The target is a bacterial protein of the VOC family. Its site consists of a helix, the loops beside it and parts of neighbouring strands.

Target sequence: MSDNPSPTPPSLGQIAITVADVATAKNFYQDVLGLAPLFDAGPNLSFLQTGEVRVMLTTPQGHGEPGKNSVLYFKVSPIAEAYMRMIAAGANAEREPGLTAKMPDHDLWMGFVRDPDGNLVGLMEEVRPSAAAET

The binder is an antibody Fv, with VH and VL each numbered sequentially rather than by an antibody scheme.

Starting design: VH: EVQLQQSGPVLVKPGASVKISCKASGYTFTGYYMHWVRQSNGKSLEWIGRIKAGSGETSYKHNFKDKASLTVDKSSSTAYMELHSLTSEDSAVYYCAREGLYYWGQGTTLTVSS VL: QAVVTQESALTTSPGETVTLTCRSSTGAMTRYKLLNWVQEKPDHLFTGLIAGVSYRLPGVPARFSGSLIGDKAALTITGAQTEDEAIYFCALLYDKQLVFGGGTKLTVL

Predicted structure:
């Protein structure tokens, strides 16, 4: 009887965010959220980097709709200051950062903003006691 | 550029109601809370409440729940605060301030006098 | 009810460094508190200065900085100028309610 090795889990390479206007969305994801720009492909397609994942901002193609995208959670630190900065810079408020869960080795903090198309954008931080740098 | 333009000064007698407006321009009105704040004696600020312009969801400071009513008109990008059963204690300058507190209206002076 | 406490008045001179503080009755100010620093200049001219503990808002002069000092939030003006004479408020968003401190009147002589 042969053993079947588990398949290598796929990794996330790219995410598309459907937006009404790419230039407007790019200002949010680049200038408010802080993602690194990669390149544009005409007026309706822009690419940014978040960690090892590429974010594609695109106008609707087929059945995609602004405001109906999956929720992405971005790691930020410190989350309260990041939230307040983003609100001041134009992000729509959805939920102030707060303690969401106490895990064995960290406290999970989450908050939410919305982009210009109403897409929900998650903010998250895993706050660890050994950081001690609450100051 | 972001601007918050408030309605002009108001003089009323005790017991009256007034409605103060705050017209927003230069940003997406429905994407933000609007705060309402009053300043008495020329220094102290009291938060009255906030309204999410897109949804109409409100939160009020407890002592203002029966004093103030916050509404919006999305088509005109205007926030409103109605103040009820006014007394001389309500004489103050009233402000709207956009969420994040970077942008403020110019203030509306309310005088309640017999 | 949350109470936010500030010095009522401070006096400084042009070129000096002055620090204003902001304390909350709900516990120590930490980098996880949702606070703002706001300036009121004469003729009811309000504008934000600092979002959160330390984020300086666009257009705010570099001489303004925010920090934590012990349990308090702090606003520091490094090299105060005469136009910095104003009232400074800290505001804390707590339980969906915005709480203002009493304001610090800064006089620059």
């Amino acid at each position: 009887m042969s053993d079947n090795p588990s398949p290598t889990p796929p990794s996330l390479g790219q995410i598309a965010i459907t937006v009404a206007d790419v230039a407007t969305a790019k200002n949010f994801y680049q200038d408010v959220l802080g993602l690194a720009p990669l390149f544009d492909a005409g007026p309706n397609l822009s690419f940014l980097q978040t960690g090892e994942v590429r974010v594609m901002l695109t106008t609707p193609q087929g059945h995609g709709e602004p405001g109906k995208n999956s929720v992405l959670y971005f790691k930020v630190s410190p989350i309260a200051e990041a939230y307040m900065r983003m609100i001041a810079a134009g992000a729509n408020a959805e939920r102030e950062p707060g303690l969401t869960a106490k895990m064995p080795d960290h406290d999970l903090w989450m908050g939410f903003v919305r982009d210009p198309d109403g897409n929900l954008v998650g903010l998250m931080e895993e706050v660890r006691p050994s950081a001690a740098a609450e100051t | 550029e972001v601007q918050l333009q408030q309605s002009g000064p108001v003089l009323v007698k005790p017991g009256a109601s007034v409605k103060i407006s705050c017209k927003a321009s230069g940003y997406t009105f429905t994407g933000y809370y609007m705060h309402w704040v009053r300043q008495s004696n020329g220094k102290s600020l009291e938060w009255i409440g906030r309204i999410k312009a897109g949804s109409g969801e409100t939160s009020y400071k407890h002592n203002f729940k029966d004093k103030a009513s916050l509404t919006v008109d999305k088509s005109s990008s205007t926030a409103y605060m109605e103040l009820h059963s006014l007394t001389s204690e309500d004489s103050a300058v009233y402000y709207c301030a956009r969420e994040g507190l970077y942008y403020w209206g110019q203030g509306t002076t309310l005088t309640v006098s017999s | 009810q949350a109470v936010v406490t500030q010095e009522s008045a401070l006096t400084t001179s042009p070129g000096e460094t002055v620090t204003l503080t902001c304390r909350s009755s709900t516990g120590a100010m930490t980098r996880y508190k949702l606070l703002n620093w706001v300036q009121e200049k004469p003729d009811h001219l309000f504008t934000g200065l600092i979002a959160g503990v330390s984020y300086r808002l666009p257009g705010v002069p570099a001489r303004f900085s925010g920090s934590l000092i012990g349990d308090k939030a702090a606003l520091t003006i490094t090299g105060a100028q005469t136009e910095d004479e104003a009232i400074y408020f800290c505001a804390l968003l707590y339980d969906k309610q915005l709480v203002f401190g009493g304001g610090t009147k800064l006089t620059v002589l």

Every structure and binding effect described here is computed, not measured.

At the start, VL lies against the target's helix around Ala80, Glu81 and Met84. VH makes hydrogen bonds to the backbone of target Gly90 and Ala93, and VH Arg50 forms a salt bridge with target Glu96. This design is the first running best.

The first variant changes VL Arg31 to Lys in CDR-L1, where the arginine rests on target Pro78. The change is predicted to be neutral for binding and is not kept. Lysine touches the same proline, suggesting that either long, positive side chain serves.

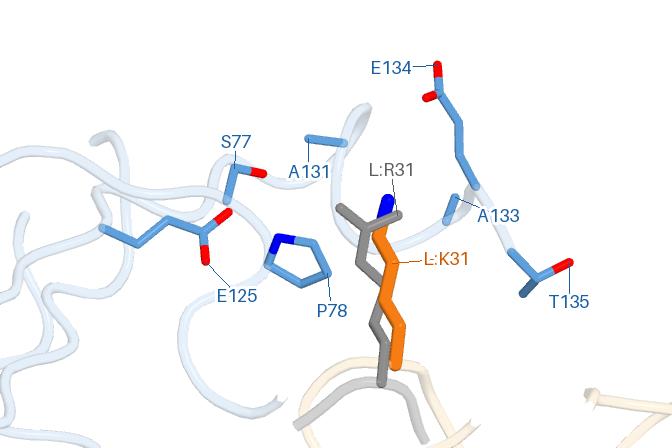
VL Arg31 to Lys near target Pro78 and Glu125, with the old side chain gray, the new one orange and target residues blue. Only one of the repeated predictions is pictured each time, with dashes for its possible hydrogen bonds; the description keeps to bonds found in a majority of the models.

Next comes VL Leu93 to Phe, at a CDR-L3 position that touches target Glu96. The modelled grip neither tightens nor loosens, so leucine stays. The larger ring meets the same glutamate and finds no new partner.

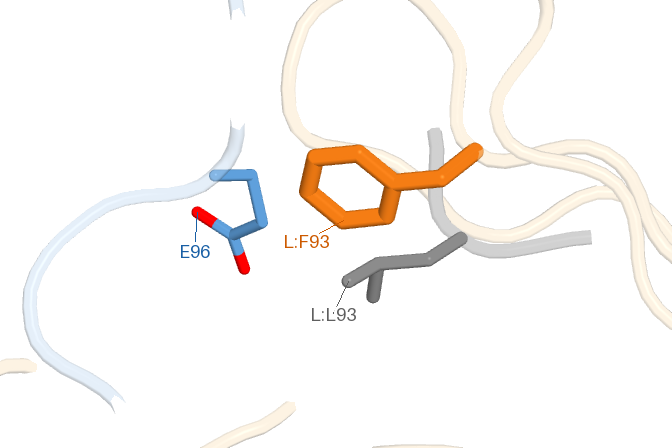
VL Leu93 to Phe beside target Glu96.

VL Tyr32 to Leu replaces a CDR-L1 ring that contacts target Pro78, Ile79, Trp109, Glu125 and Val127 and hydrogen-bonds to that glutamate. Introducing it raises predicted binding, and this variant becomes the running best. Leucine retains only the contacts with Trp109 and Val127. A compact hydrophobic side chain may suit that pair without the cost of shielding a charged glutamate from water, though the contacts alone do not explain the gain.

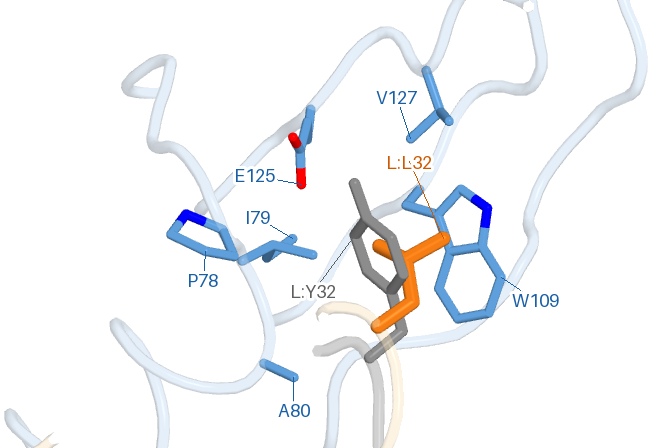
VL Tyr32 to Leu among target Pro78, Ile79, Trp109, Glu125 and Val127.

In CDR-H1, VH Gly31 to Asn comes together with VH Tyr32 to His. The glycine makes a backbone-to-backbone hydrogen bond with target Ala93, while the tyrosine leans on target Ile87 and bonds to the backbone of Ile87, Gly90 and Ala91. The pair is computed to enhance affinity, and both changes are carried forward. Asparagine keeps the Ala93 bond, adds one to the Gly90 backbone and touches target Asn92, while histidine sits against Ile87 and Gly90. VH Lys52 also gains a bond to Asn92, and VH Glu99 a contact with Ile87. This broader engagement may explain the gain, but neither change can be credited alone.

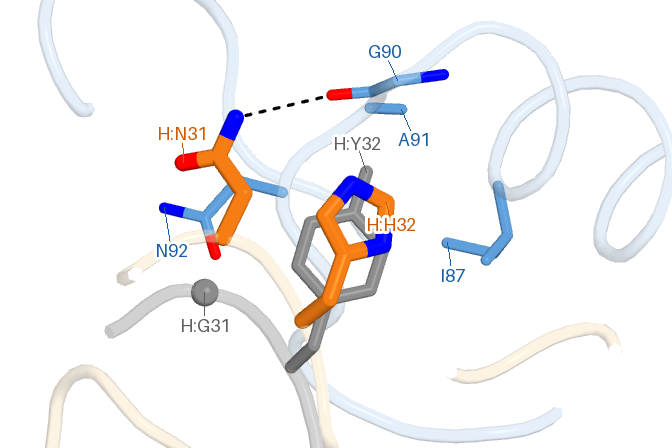
VH Gly31 to Asn and VH Tyr32 to His with target Ile87, Gly90, Ala91 and Asn92.

VL Lys33 to Asn alters a CDR-L1 residue that only grazes target Ala80. Predicted binding resembles that of the running best, which stands. Asparagine is just as peripheral, so the charge probably matters little.

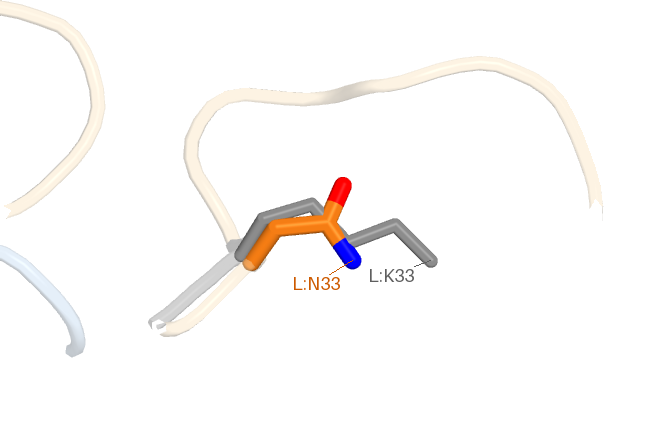
VL Lys33 to Asn, with no target residue near enough to draw.

VL Asn36 to Arg lengthens a CDR-L1 side chain that scarcely reaches target Met84. The change is computed to be neutral and is set aside. Arginine now lies against the methionine, and VL Arg31 gains a salt bridge with target Glu125. The cost of placing a charge beside a hydrophobic residue may offset these additions.

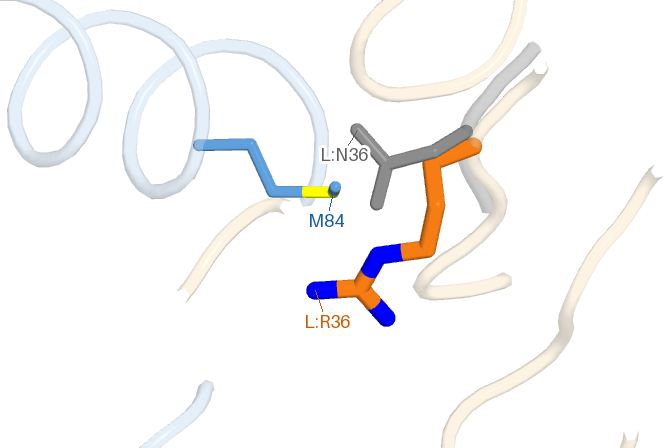
VL Asn36 to Arg beside target Met84.

Another variant combines VH Ser55 to Thr in CDR-H2 with VL Arg31 to Lys. The serine has no lasting target contact, and the arginine touches target Pro78. The predicted grip is about the same, and neither change is kept. Threonine also finds no steady partner, while lysine again preserves the proline contact.

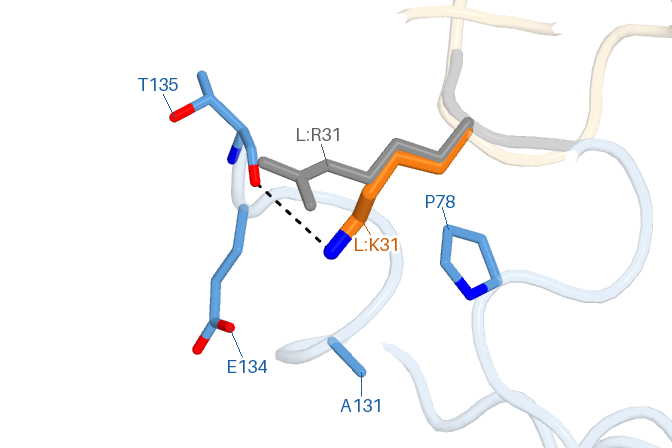
VL Arg31 to Lys near target Pro78, Ala131, Glu134 and Thr135.

VH Glu99 to Val, in CDR-H3, removes a side chain that hydrogen-bonds to target Tyr83, touches Ile87 and sits near the like charge of Glu96. Introducing it leaves predicted binding intact, and glutamate stays. Valine keeps only the Ile87 contact, so relief from repulsion may balance the lost bond.

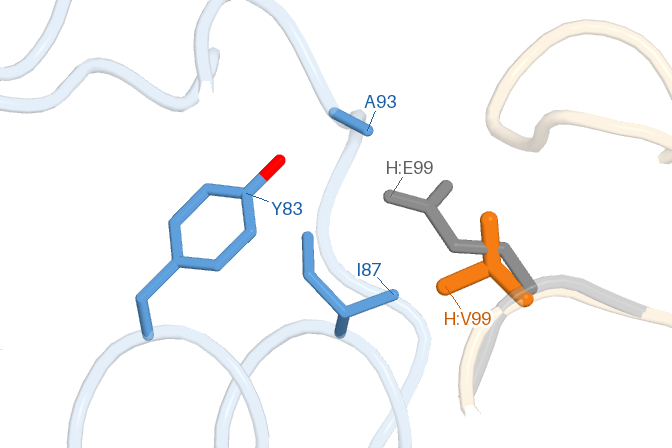
VH Glu99 to Val with target Tyr83, Ile87 and Ala93.

VH Tyr33 to Val in CDR-H1 is paired with VH Arg98 to Lys in CDR-H3. The tyrosine brushes target Ala93 and Glu96, and the arginine hydrogen-bonds to the backbone of target Ala88. The pair is predicted to reduce affinity and is dropped. Valine has no stable contact, and lysine only skims target Ile87 and Gly90. VH Asn31 also loses its bonds to Gly90 and Ala93, and VH His32 its contact with Ile87. One or both of the original residues may therefore help position CDR-H1.

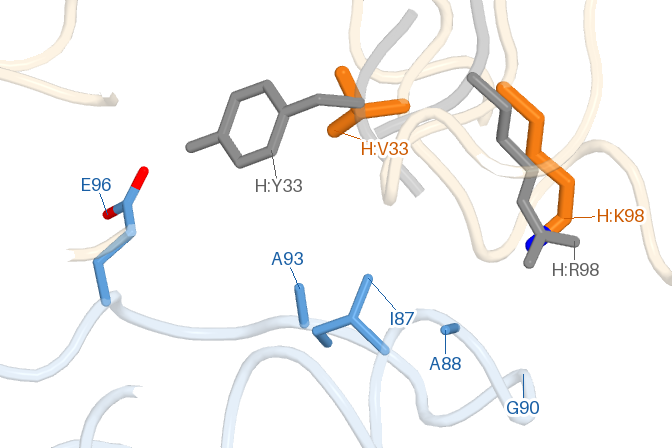
VH Tyr33 to Val and VH Arg98 to Lys with target Ile87, Ala88, Gly90, Ala93 and Glu96.

VH Lys52 to Met in CDR-H2 arrives with VL Arg31 to Phe. The lysine rests on target Ala93 and bonds to its backbone and to Asn92, while the arginine touches target Pro78. Modelled binding trails that of the running best, so both are discarded. Phenylalanine contacts target Pro78 and Glu81, but methionine hardly reaches Asn92 and Ala93. Losing the lysine's hydrogen bonds is a plausible cause, although the phenylalanine may contribute.

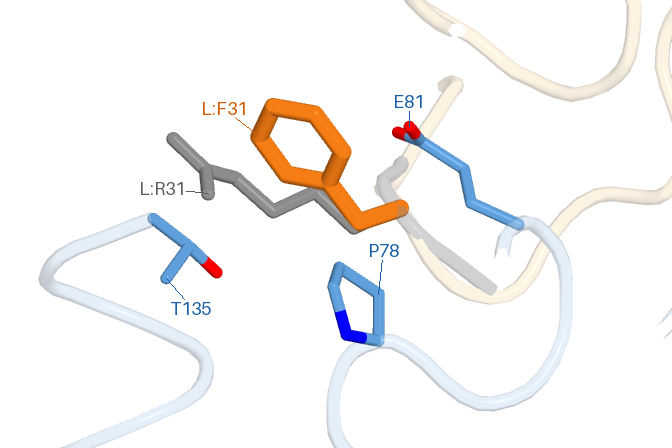
VL Arg31 to Phe near target Pro78, Glu81 and Thr135.

VH Arg98 to Glu, made alone, reverses the charge of the residue bonded to the backbone of target Ala88. The change hurts predicted binding, and arginine stays. Glutamate holds no steady contact, and VL Ser54 loses its backbone bond to target Glu81, although VH His32 gains bonds to the backbone of target Ile87 and Ala91. A likely reason for the decline is that arginine can donate a hydrogen bond to a backbone carbonyl and glutamate cannot.

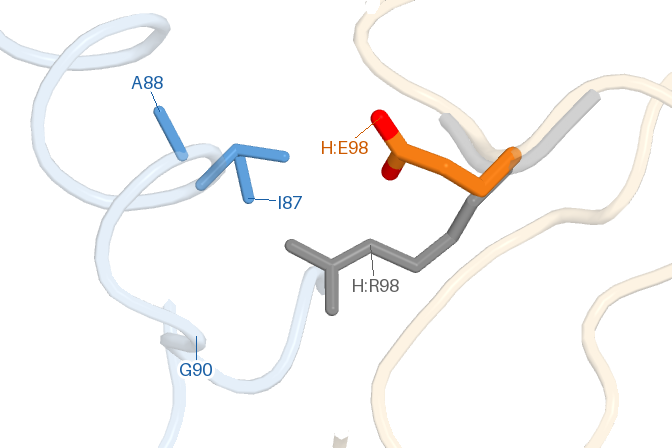
VH Arg98 to Glu with target Ile87, Ala88 and Gly90.

VH Asn31 to Ser is tried with VL Leu34 to Asn in CDR-L1. The VH asparagine bonds to target Gly90 and Ala93 and touches Asn92, while the leucine covers target Ala80, Met84, Glu96 and Pro97. The modelled grip loosens, and neither change is kept. Serine loses the Gly90 bond, and the new VL asparagine touches only Met84. Either the missing bond or the reduced hydrophobic packing could be responsible.

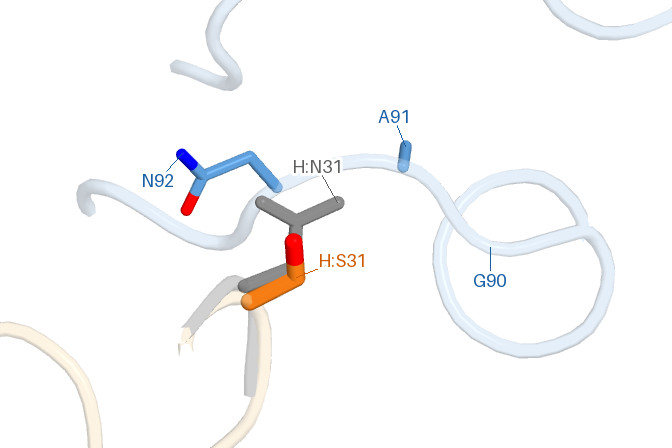
VH Asn31 to Ser beside target Gly90, Ala91 and Asn92.

VH Gly100 to Pro alters a CDR-H3 position with no consistent target contact. Introducing it raises predicted binding, making this the running best. Proline settles against target Ile87 and Ala88, though VH Glu99 loses its bond to target Tyr83. The ring probably supplies hydrophobic surface against the end of the helix, and it may also stiffen the binder's loop.

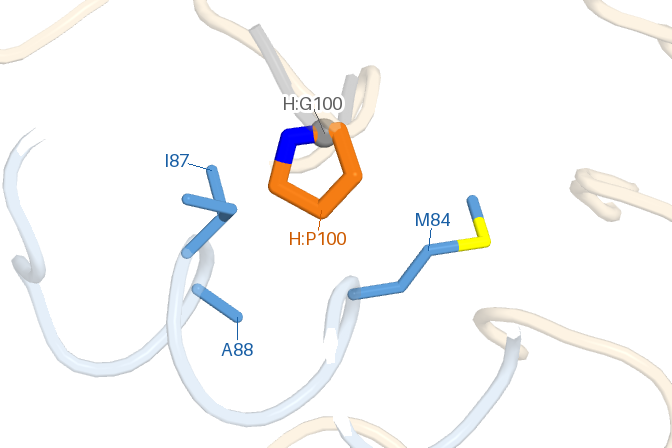
VH Gly100 to Pro with target Met84, Ile87 and Ala88.

VL Val53 to Thr changes a CDR-L2 residue in faint contact with target Glu81. The variant is computed to be affinity-neutral and is not adopted. Threonine makes a backbone hydrogen bond with that glutamate, perhaps merely replacing one to water.

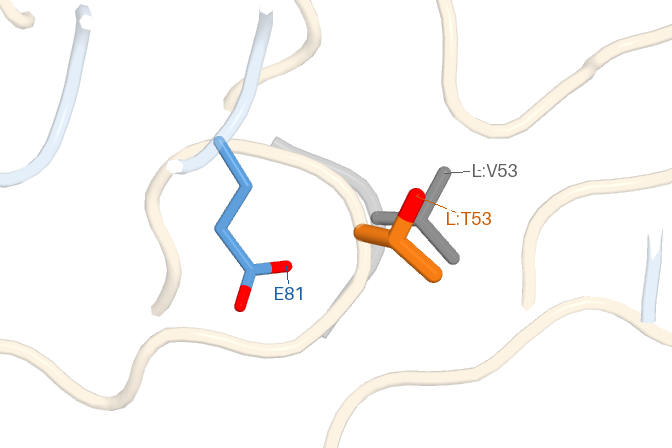
VL Val53 to Thr beside target Glu81.

VL Tyr94 to Glu puts a charge at a CDR-L3 position without a steady target partner. Predicted binding resembles that of the running best, and tyrosine stays. Glutamate does not engage the target either, which probably explains the tolerance.

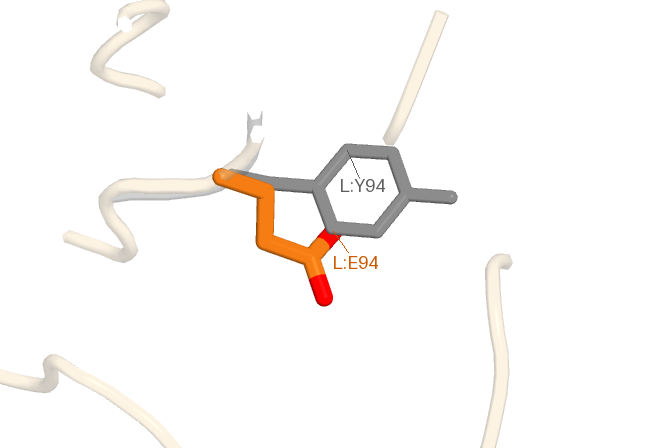
VL Tyr94 to Glu, with no target residue near enough to draw.

The overall best design carries VL Tyr32 to Leu, VH Gly31 to Asn, VH Tyr32 to His and VH Gly100 to Pro. It is predicted to bind far better than the start, with moderate confidence in the modelled interface.

Final design: VH: EVQLQQSGPVLVKPGASVKISCKASGYTFTNHYMHWVRQSNGKSLEWIGRIKAGSGETSYKHNFKDKASLTVDKSSSTAYMELHSLTSEDSAVYYCAREPLYYWGQGTTLTVSS VL: QAVVTQESALTTSPGETVTLTCRSSTGAMTRLKLLNWVQEKPDHLFTGLIAGVSYRLPGVPARFSGSLIGDKAALTITGAQTEDEAIYFCALLYDKQLVFGGGTKLTVL

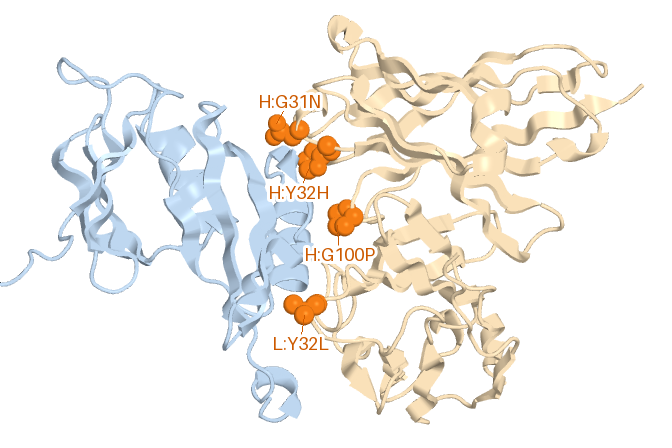
The final complex, with the target pale blue, the binder pale orange and the side chains that differ from the start as orange spheres.

Against this target, the predictions favor compact hydrophobic side chains on the nonpolar patches: VL Leu32 on target Trp109 and Val127, VH Pro100 on target Ile87 and Ala88, and probably VL Leu34 on target Ala80 and Met84. Along the target's backbone from Ile87 to Ala93, they favor hydrogen-bond donors. The case is clearest for VH Arg98, while VH Lys52 and VH Asn31, like the adjacent VH His32, are supported only by paired changes. VH Arg50 at target Glu96, and VL Ser54 and Tyr55 at target Glu81, also carry the modelled interface but are never varied.

The predictions argue against a negative charge at VH position 98 and, less directly, against weakening those donors, shrinking VH Tyr33 or making VL position 34 polar. Peripheral changes offer little, and an added contact does not by itself mean better predicted binding.